User: The target is a TIGR03792 family protein from an unclassified Synechococcus: MSDQPIAIEHLCFRVPPGGQRAFVLQDEQVWGPALHQQPGFLGKEVWLDAEDPELVHLIIRWASHAAWKAFPSEQAEALDRQMRPFYVRLEQAREYQLWQPDLLGEGQA

The starting antibody Fv is: VH: QVQLVQSGAEVKKPGSSVKVSCKASGYTFTEHDISWVRQAPGQGLEWIGGINPGFDQPNYNAKFQGRVTITVDKSTTTAYMELSSLRSEDTAVYFCARERFVVYRSVMDVWGQGTTVTVSS VL: DIQMTQSPSSLSASVGDRVTITCKASQSIGDFLAWYQQKPGKAPKFLIYAADKRASGVPDRFSGSGSGTDFTLTISSLQPEDFATYFCQQSNGSPYTFGQGTKLEIK

This is the structural model for those sequences.
């Protein structure tokens, strides 16, 4: 297991009214295969915002921050171009470090 | 060749409105947002807002909300920014810029030539 | 709003010098940072995106670095055409905000 903490990428997209399903399906089609092949990709969740129906949250788990940043730039640009017709804008991007008791309790757990 | 051409300079009185146009050419208009940025004399750059022309959806800096309206006309590939209740502090060069999204990161990759708006009594 | 603070506000340098301009964000913006060059009477020109990636046609002497809150633009060997004002801009959140600018003058 990596000694680096799991990195969390949080993207908040605004989609057109009623466009949440189309965005999620396009994301699965466009990004899904590429992320699945990328070393260090651990998974992605899609959260529909409970208060603003135009917001779609992507929560992406990476084995490490370095693994996340290793995604090829030209490939990411091409994939994002295919997503562009399905979202209005990115509202916010955040980064988190997953709390992992294993990192604090090495040799005890 | 991507190009943004803005309307000419304006001299306005306090309390009036100004509407600046930005004609885009050389690319598919609905594929890029247009931002509006102003620069007061000797000052830095201030983002006013932008618009997604594919969805006709504006986004405003809260500082200007209530005084600014950003619109597009897809048939003429032109964006507009209208600022109302003008004050002397609104004297600035107003730029439109095409946004390019590079993996969601907005950058302003092509700029119009700027429109000088002077607000004086 | 995310505040972007540049240092220095102005800088005098000679052709051939290595210059460094810094930009600090009031909160983490990841790598959602761009750099622009503006010459007097002109619109800004796009230089760097994603903190460290050069735009097409930008000379190799321009480089960016940083992530989180602290960012640097470096010009490795200053040329006469590089005397301008430089702005950083964050696109992590709305509103997009710019640093106040760094004016680079010929010594």
């Amino acid at each position: 297991m990596s000694d680096q903490p799991i990195a969390i990428e949080h993207l908040c997209f605004r989609v057109p009214p009623g466009g949440q399903r189309a965005f999620v399906l396009q994301d699965e089609q466009v990004w899904g295969p590429a992320l699945h092949q990328q070393p260090g990709f651990l998974g992605k969740e899609v959260w529909l915002d409970a208060e603003d129906p135009e917001l779609v949250h992507l929560i992406i788990r990476w084995a490490s921050h370095a693994a996340w940043k290793a995604f090829p730039s030209e490939q990411a640009e091409a994939l994002d171009r295919q997503m562009r017709p399905f979202y209005v804008r990115l509202e916010q991007a955040r980064e988190y470090q997953l709390w992992q008791p294993d990192l604090l309790g090495e040799g005890q757990a | 060749q991507v190009q943004l051409v803005q309307s000419g300079a304006e001299v306005k009185k306090p309390g009036s409105s100004v509407k600046v146009s930005c004609k885009a050419s050389g690319y598919t208009f609905t594929e890029h947002d247009i931002s509006w940025v102003r620069q007061a004399p000797g000052q830095g750059l201030e983002w006013i807002g932008g618009i997604n022309p594919g969805f006709d959806q504006p986004n405003y800096n809260a500082k200007f909300q209530g005084r600014v309206t950003i619109t597009v006309d897809k048939s003429t590939t032109t964006a507009y920014m209208e600022l109302s209740s003008l004050r002397s502090e609104d004297t600035a060069v107003y730029f439109c810029a095409r946004e390019r999204f590079v993996v969601y990161r907005s950058v302003m990759d092509v700029w119009g030539q700027g429109t000088t708006v002077t607000v004086s009594s | 709003d995310i505040q972007m603070t540049q240092s220095p506000s102005s800088l005098s340098a000679s052709v051939g010098d290595r210059v460094t301009i810094t930009c600090k964000a009031s909160q983490s913006i990841g790598d959602f940072l761009a750099w622009y060059q503006q010459k007097p009477g002109k619109a800004p020109k796009f230089l760097i995106y994603a903190a460290d990636k050069r735009a097409s046609g930008v000379p190799d002497r321009f480089s960016g670095s940083g992530s989180g809150t602290d960012f640097t633009l470096t010009i490795s060997s200053l040329q006469p055409e590089d005397f301008a004002t430089y702005f950083c801009q964050q696109s992590n959140g709305s509103p997009y905000t710019f640093g106040q600018g760094t004016k680079l003058e010929i010594k």

Where does it sit?

Advisor: All structures and binding outcomes here are computed, not measured. Numbering runs sequentially along each chain.

The site spans helices and strands. Heavy CDR-H3 lies along the target's Ala76, Glu77 and Asp80, with heavy Tyr104 reaching hydrophobic Leu11, Phe13 and Leu90 of the target. CDR-H2 surrounds target Val88, while the light chain meets target Lys69 and Ala93.

User: What does heavy Asp33Trp do?

Advisor: It is predicted to weaken binding. Aspartate forms a salt bridge with target Arg84, whereas tryptophan rests against target Val88 and Arg89. The added surface apparently cannot replace the charge pair.

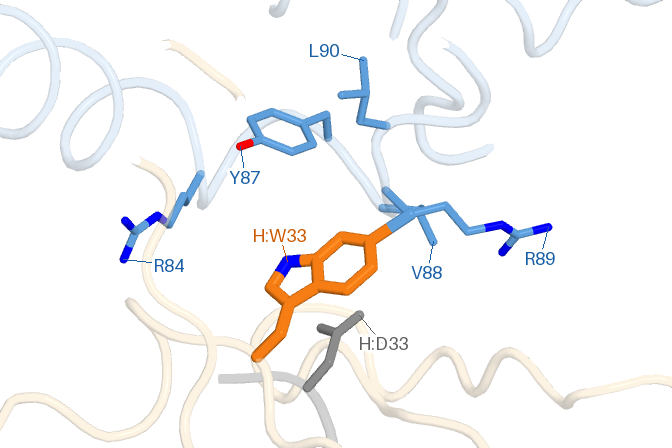
Heavy Asp33Trp, with the old side chain gray, the new one orange, and target residues including Arg84, Val88 and Arg89 blue. The close-ups each come from a single predicted structure, whose polar contacts are dashed; the discussion ignores those that don't recur across predictions.

User: And heavy Pro58Ala?

Advisor: Predicted binding is essentially unchanged. Neither residue keeps any lasting contact with the target.

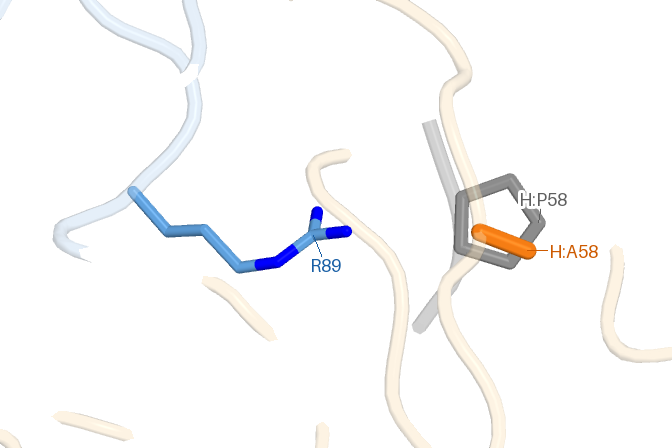
Heavy Pro58Ala with target Arg89.

User: What about light Tyr49Pro?

Advisor: It is predicted to be harmless. This framework tyrosine only grazes target Glu77, so there is probably little to lose when proline gives up that contact.

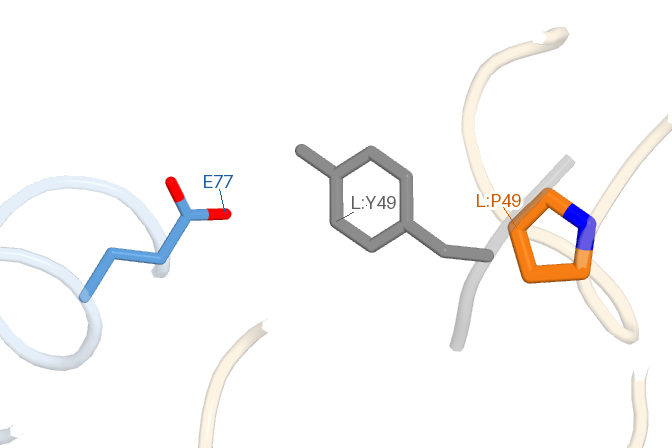
Light Tyr49Pro with target Glu77.

User: How does heavy Asn59Trp/Tyr104Trp fare?

Advisor: This mutant is about as likely to bind, by the model. Heavy position 59 still leans on target Arg89. Heavy Trp104 touches target Leu11 and Trp31, but loses the tyrosine's hydrogen bonds and its contacts with target Phe13, Asp80 and Leu90. A new salt bridge from light Asp52 to target Lys69 may compensate.

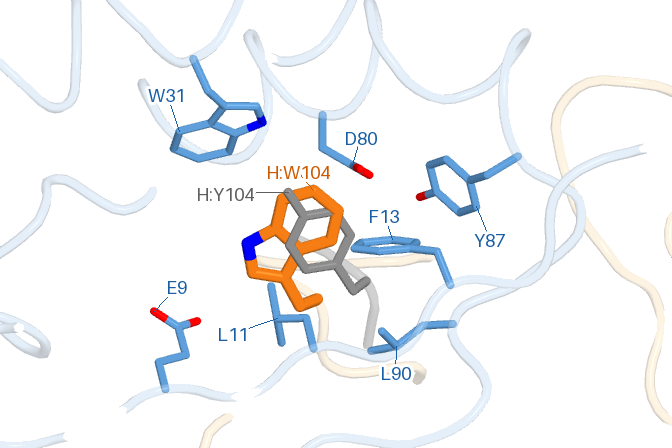
Heavy Tyr104Trp with target Leu11, Phe13, Trp31, Asp80 and Leu90.

User: And heavy Arg105Glu?

Advisor: Predicted binding stays about level. Arginine puts a positive charge near target Lys69. Glutamate removes that repulsion but finds no steady partner, suggesting the repulsion costs little. The starting Fv remains the working design.

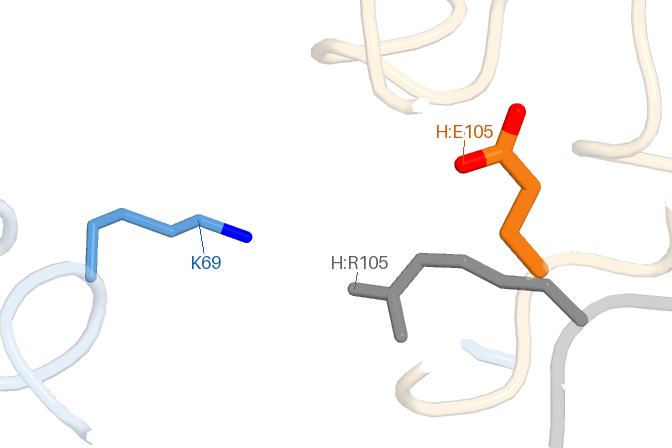
Heavy Arg105Glu with target Lys69.

User: What happens with heavy Phe101Thr?

Advisor: Predicted binding is improved. Both residues lie against target Arg84, but threonine also hydrogen-bonds to it. A small polar side chain plausibly suits this charged neighbour better than a nonpolar ring. The mutation joins the working design.

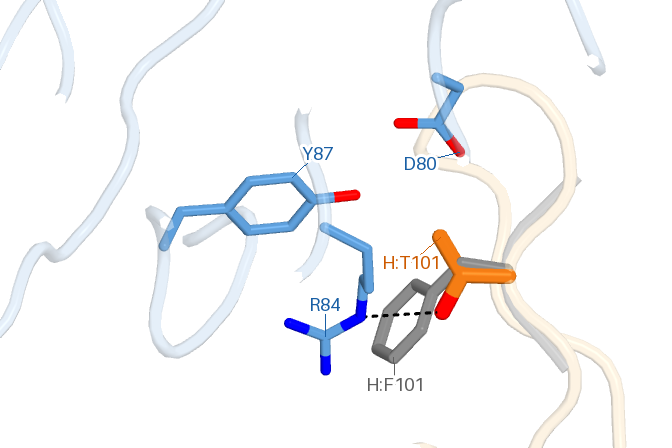
Heavy Phe101Thr with target Asp80, Arg84 and Tyr87.

User: And heavy Asn52Met?

Advisor: It is predicted to be harmful. Asparagine touches target Val88 and hydrogen-bonds to its backbone. Methionine, whose side chain has no donor, meets target Arg84 instead, and CDR-H3 loses some contacts while gaining others. The backbone bond probably helps seat the antibody, and asparagine stays.

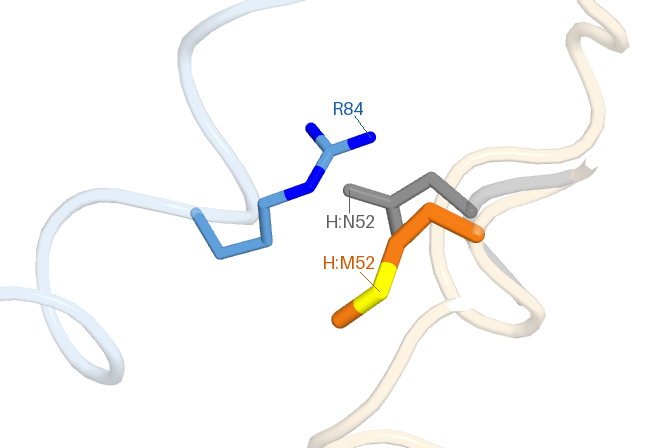
Heavy Asn52Met with target Arg84, the old binder overlaid on the new pose.

User: What about heavy Gln57Asn?

Advisor: It leaves predicted binding much the same and is not kept. Asparagine retains the contact with target Val88 and adds a hydrogen bond to target Arg89. Bonds to target Trp31 and Glu77 disappear elsewhere, perhaps cancelling the gain.

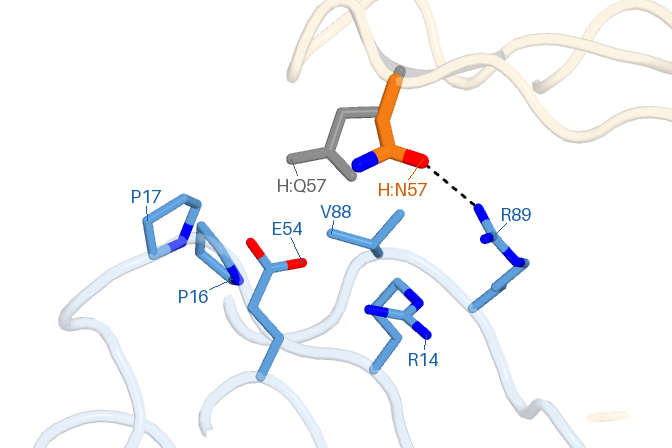
Heavy Gln57Asn with target Arg14, Glu54, Val88 and Arg89.

User: How about heavy Arg100Tyr/light Phe32Val?

Advisor: Predicted binding is reduced, so neither is kept. Heavy Arg100 forms a salt bridge with target Glu77, which tyrosine merely brushes. Light Phe32 covers target Leu90 and Ala93, and the shorter valine holds neither. Either loss, or both, could be responsible.

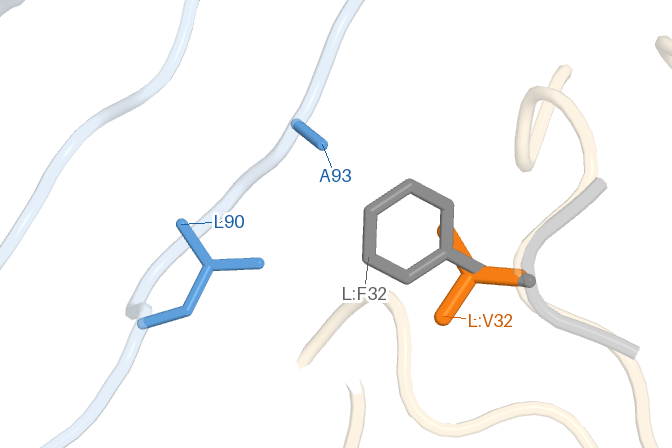
Light Phe32Val with target Leu90 and Ala93.

User: What does heavy Phe55Ile do?

Advisor: The mutant is less likely to bind, by the model. Phenylalanine spans target Pro16, Pro85 and Val88, while isoleucine misses Pro16. Heavy Asn52 also shifts to other backbone partners, and heavy Val103 loses its backbone hydrogen bond to target Asp80. Aromatic rings stack well on prolines, which may be why hydrophobicity alone falls short. Phenylalanine stays.

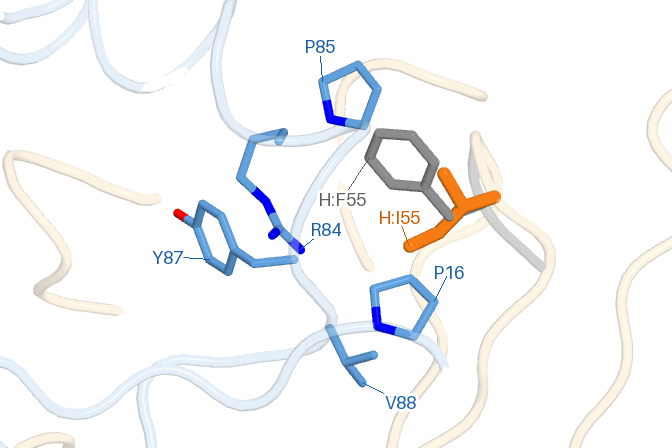
Heavy Phe55Ile with target Pro16, Pro85 and Val88, the old binder overlaid on the new pose.

User: And heavy Gln57Tyr/light Gly93Ser?

Advisor: Together they are predicted to strengthen binding. Where glutamine touches only target Val88, tyrosine also reaches target Arg14 and Glu54, hydrogen-bonding to the latter. The light-chain glycine skims target Glu91, whereas serine settles against target Gln92. Both broaden the interface, so neither can take sole credit, and both enter the working design.

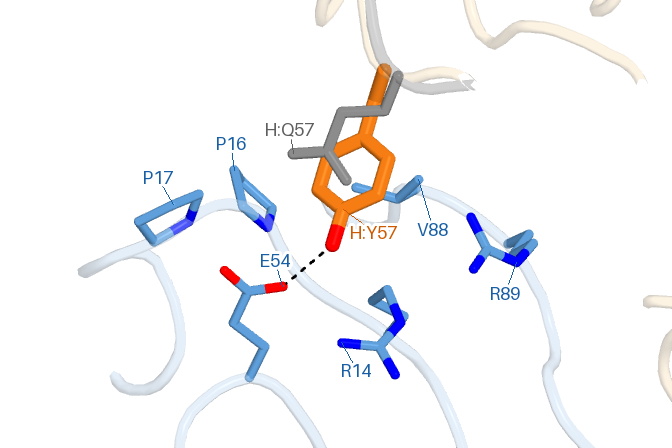
Heavy Gln57Tyr with target Arg14, Glu54 and Val88.

User: What about heavy Phe55Ile/light Asp31Trp?

Advisor: The pair is predicted to be harmful and is set aside. Light Trp31 lies against target His65, Trp68 and Lys69, where aspartate now hardly reaches Lys69. But of the phenylalanine's target partners, isoleucine keeps only Pro85, and heavy Tyr57 loses target Arg14 and its bond to Glu54. Heavy Phe55Ile is the likelier cause, given its effect alone; the tryptophan's own effect is unknown.

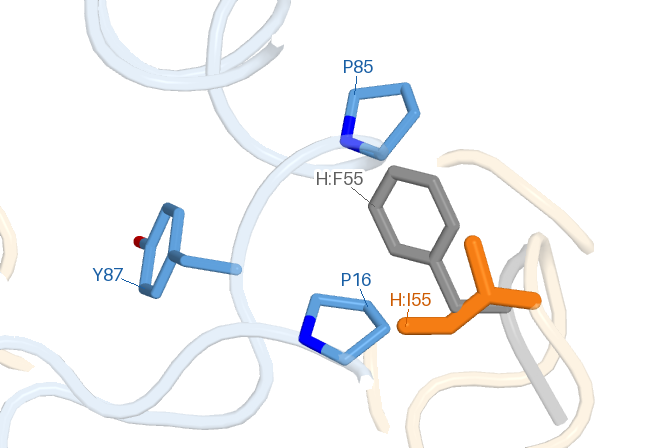
Heavy Phe55Ile with target Pro16, Pro85 and Tyr87, the old binder overlaid on the new pose.

User: How does heavy Arg105Tyr fare?

Advisor: Predicted binding is reduced, so arginine stays. Tyrosine replaces the repulsion with a hydrogen bond to target Lys69, and light Asp31 regains a salt bridge there, though heavy Asn59 loses its bond to target Arg89. These mostly favorable-looking changes do not explain the result.

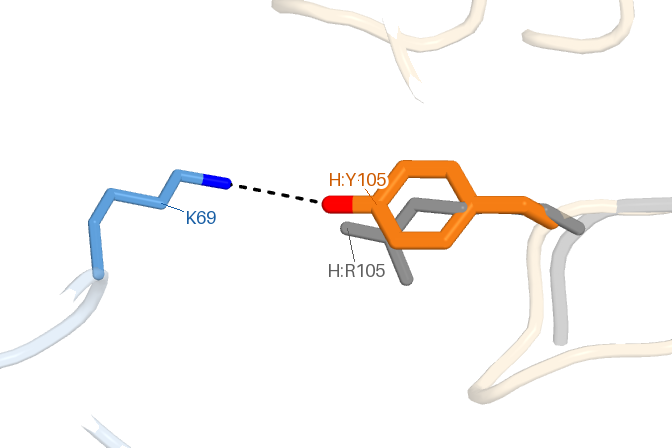
Heavy Arg105Tyr with target Lys69.

User: And light Gly30Asn?

Advisor: It is predicted to be roughly neutral and is not kept. Glycine scarcely meets target Glu95, while asparagine hydrogen-bonds to it and to target Lys69. Such bonds may only repay the cost of displacing water from charged groups.

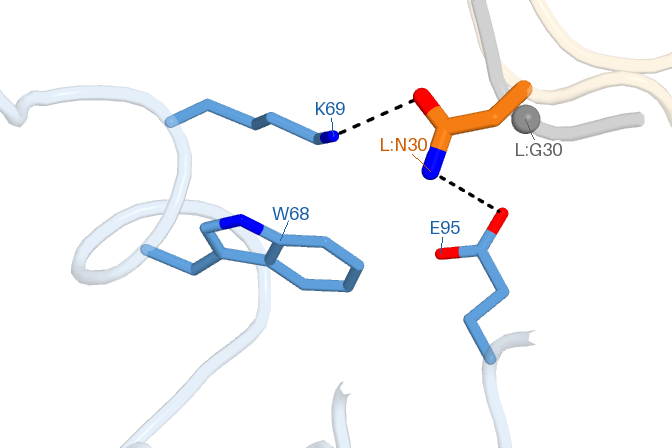
Light Gly30Asn with target Trp68, Lys69 and Glu95.

User: And light Gly30Ile?

Advisor: It is predicted to be helpful and joins the working design. Unlike glycine, isoleucine lies along the target strand at Ala93, Arg94 and Glu95. Light Ser28 gains a hydrogen bond to target Glu95, though heavy Tyr104 loses one to target Trp31. The comparison with asparagine suggests that nonpolar packing is what pays at this position.

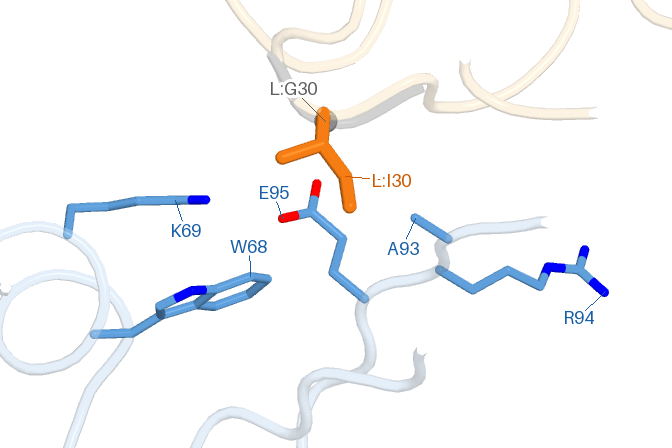
Light Gly30Ile with target Ala93, Arg94 and Glu95.

User: Which design is best overall?

Advisor: The one carrying heavy Gln57Tyr/Phe101Thr and light Gly30Ile/Gly93Ser. Its predicted binding is greatly improved over the start, and its interface is modelled with confidence.

Its sequence is: VH: QVQLVQSGAEVKKPGSSVKVSCKASGYTFTEHDISWVRQAPGQGLEWIGGINPGFDYPNYNAKFQGRVTITVDKSTTTAYMELSSLRSEDTAVYFCARERTVVYRSVMDVWGQGTTVTVSS VL: DIQMTQSPSSLSASVGDRVTITCKASQSIIDFLAWYQQKPGKAPKFLIYAADKRASGVPDRFSGSGSGTDFTLTISSLQPEDFATYFCQQSNSSPYTFGQGTKLEIK

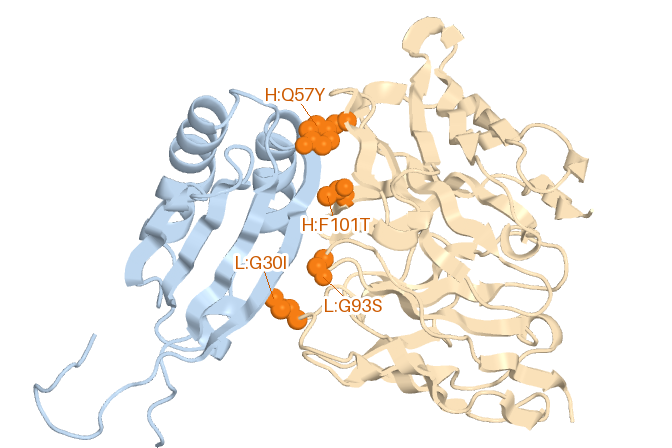
The final complex, with the target pale blue, the binder pale orange and side chains that differ from the start as orange spheres.

User: What does this target want from a binder?

Advisor: The predictions favor polar partners for target Arg84: an acid at heavy 33 and threonine at heavy 101, although the threonine's hydrogen bond is absent from the final model. Around target Val88, they favor a backbone-bonding asparagine at heavy 52 and an aromatic ring at heavy 55. Tyrosine at heavy 57 and serine at light 93 are supported as a pair. The strand around target Ala93 suits a branched hydrophobe at light 30, beside light Phe32. A large aromatic at heavy 104 covers the patch at target Leu11.

They disfavor tryptophan at heavy 33, methionine at heavy 52, isoleucine at heavy 55, tyrosine at heavy 105, and giving up heavy Arg100 and light Phe32 together. An extra hydrogen bond alone is no guarantee of better predicted binding.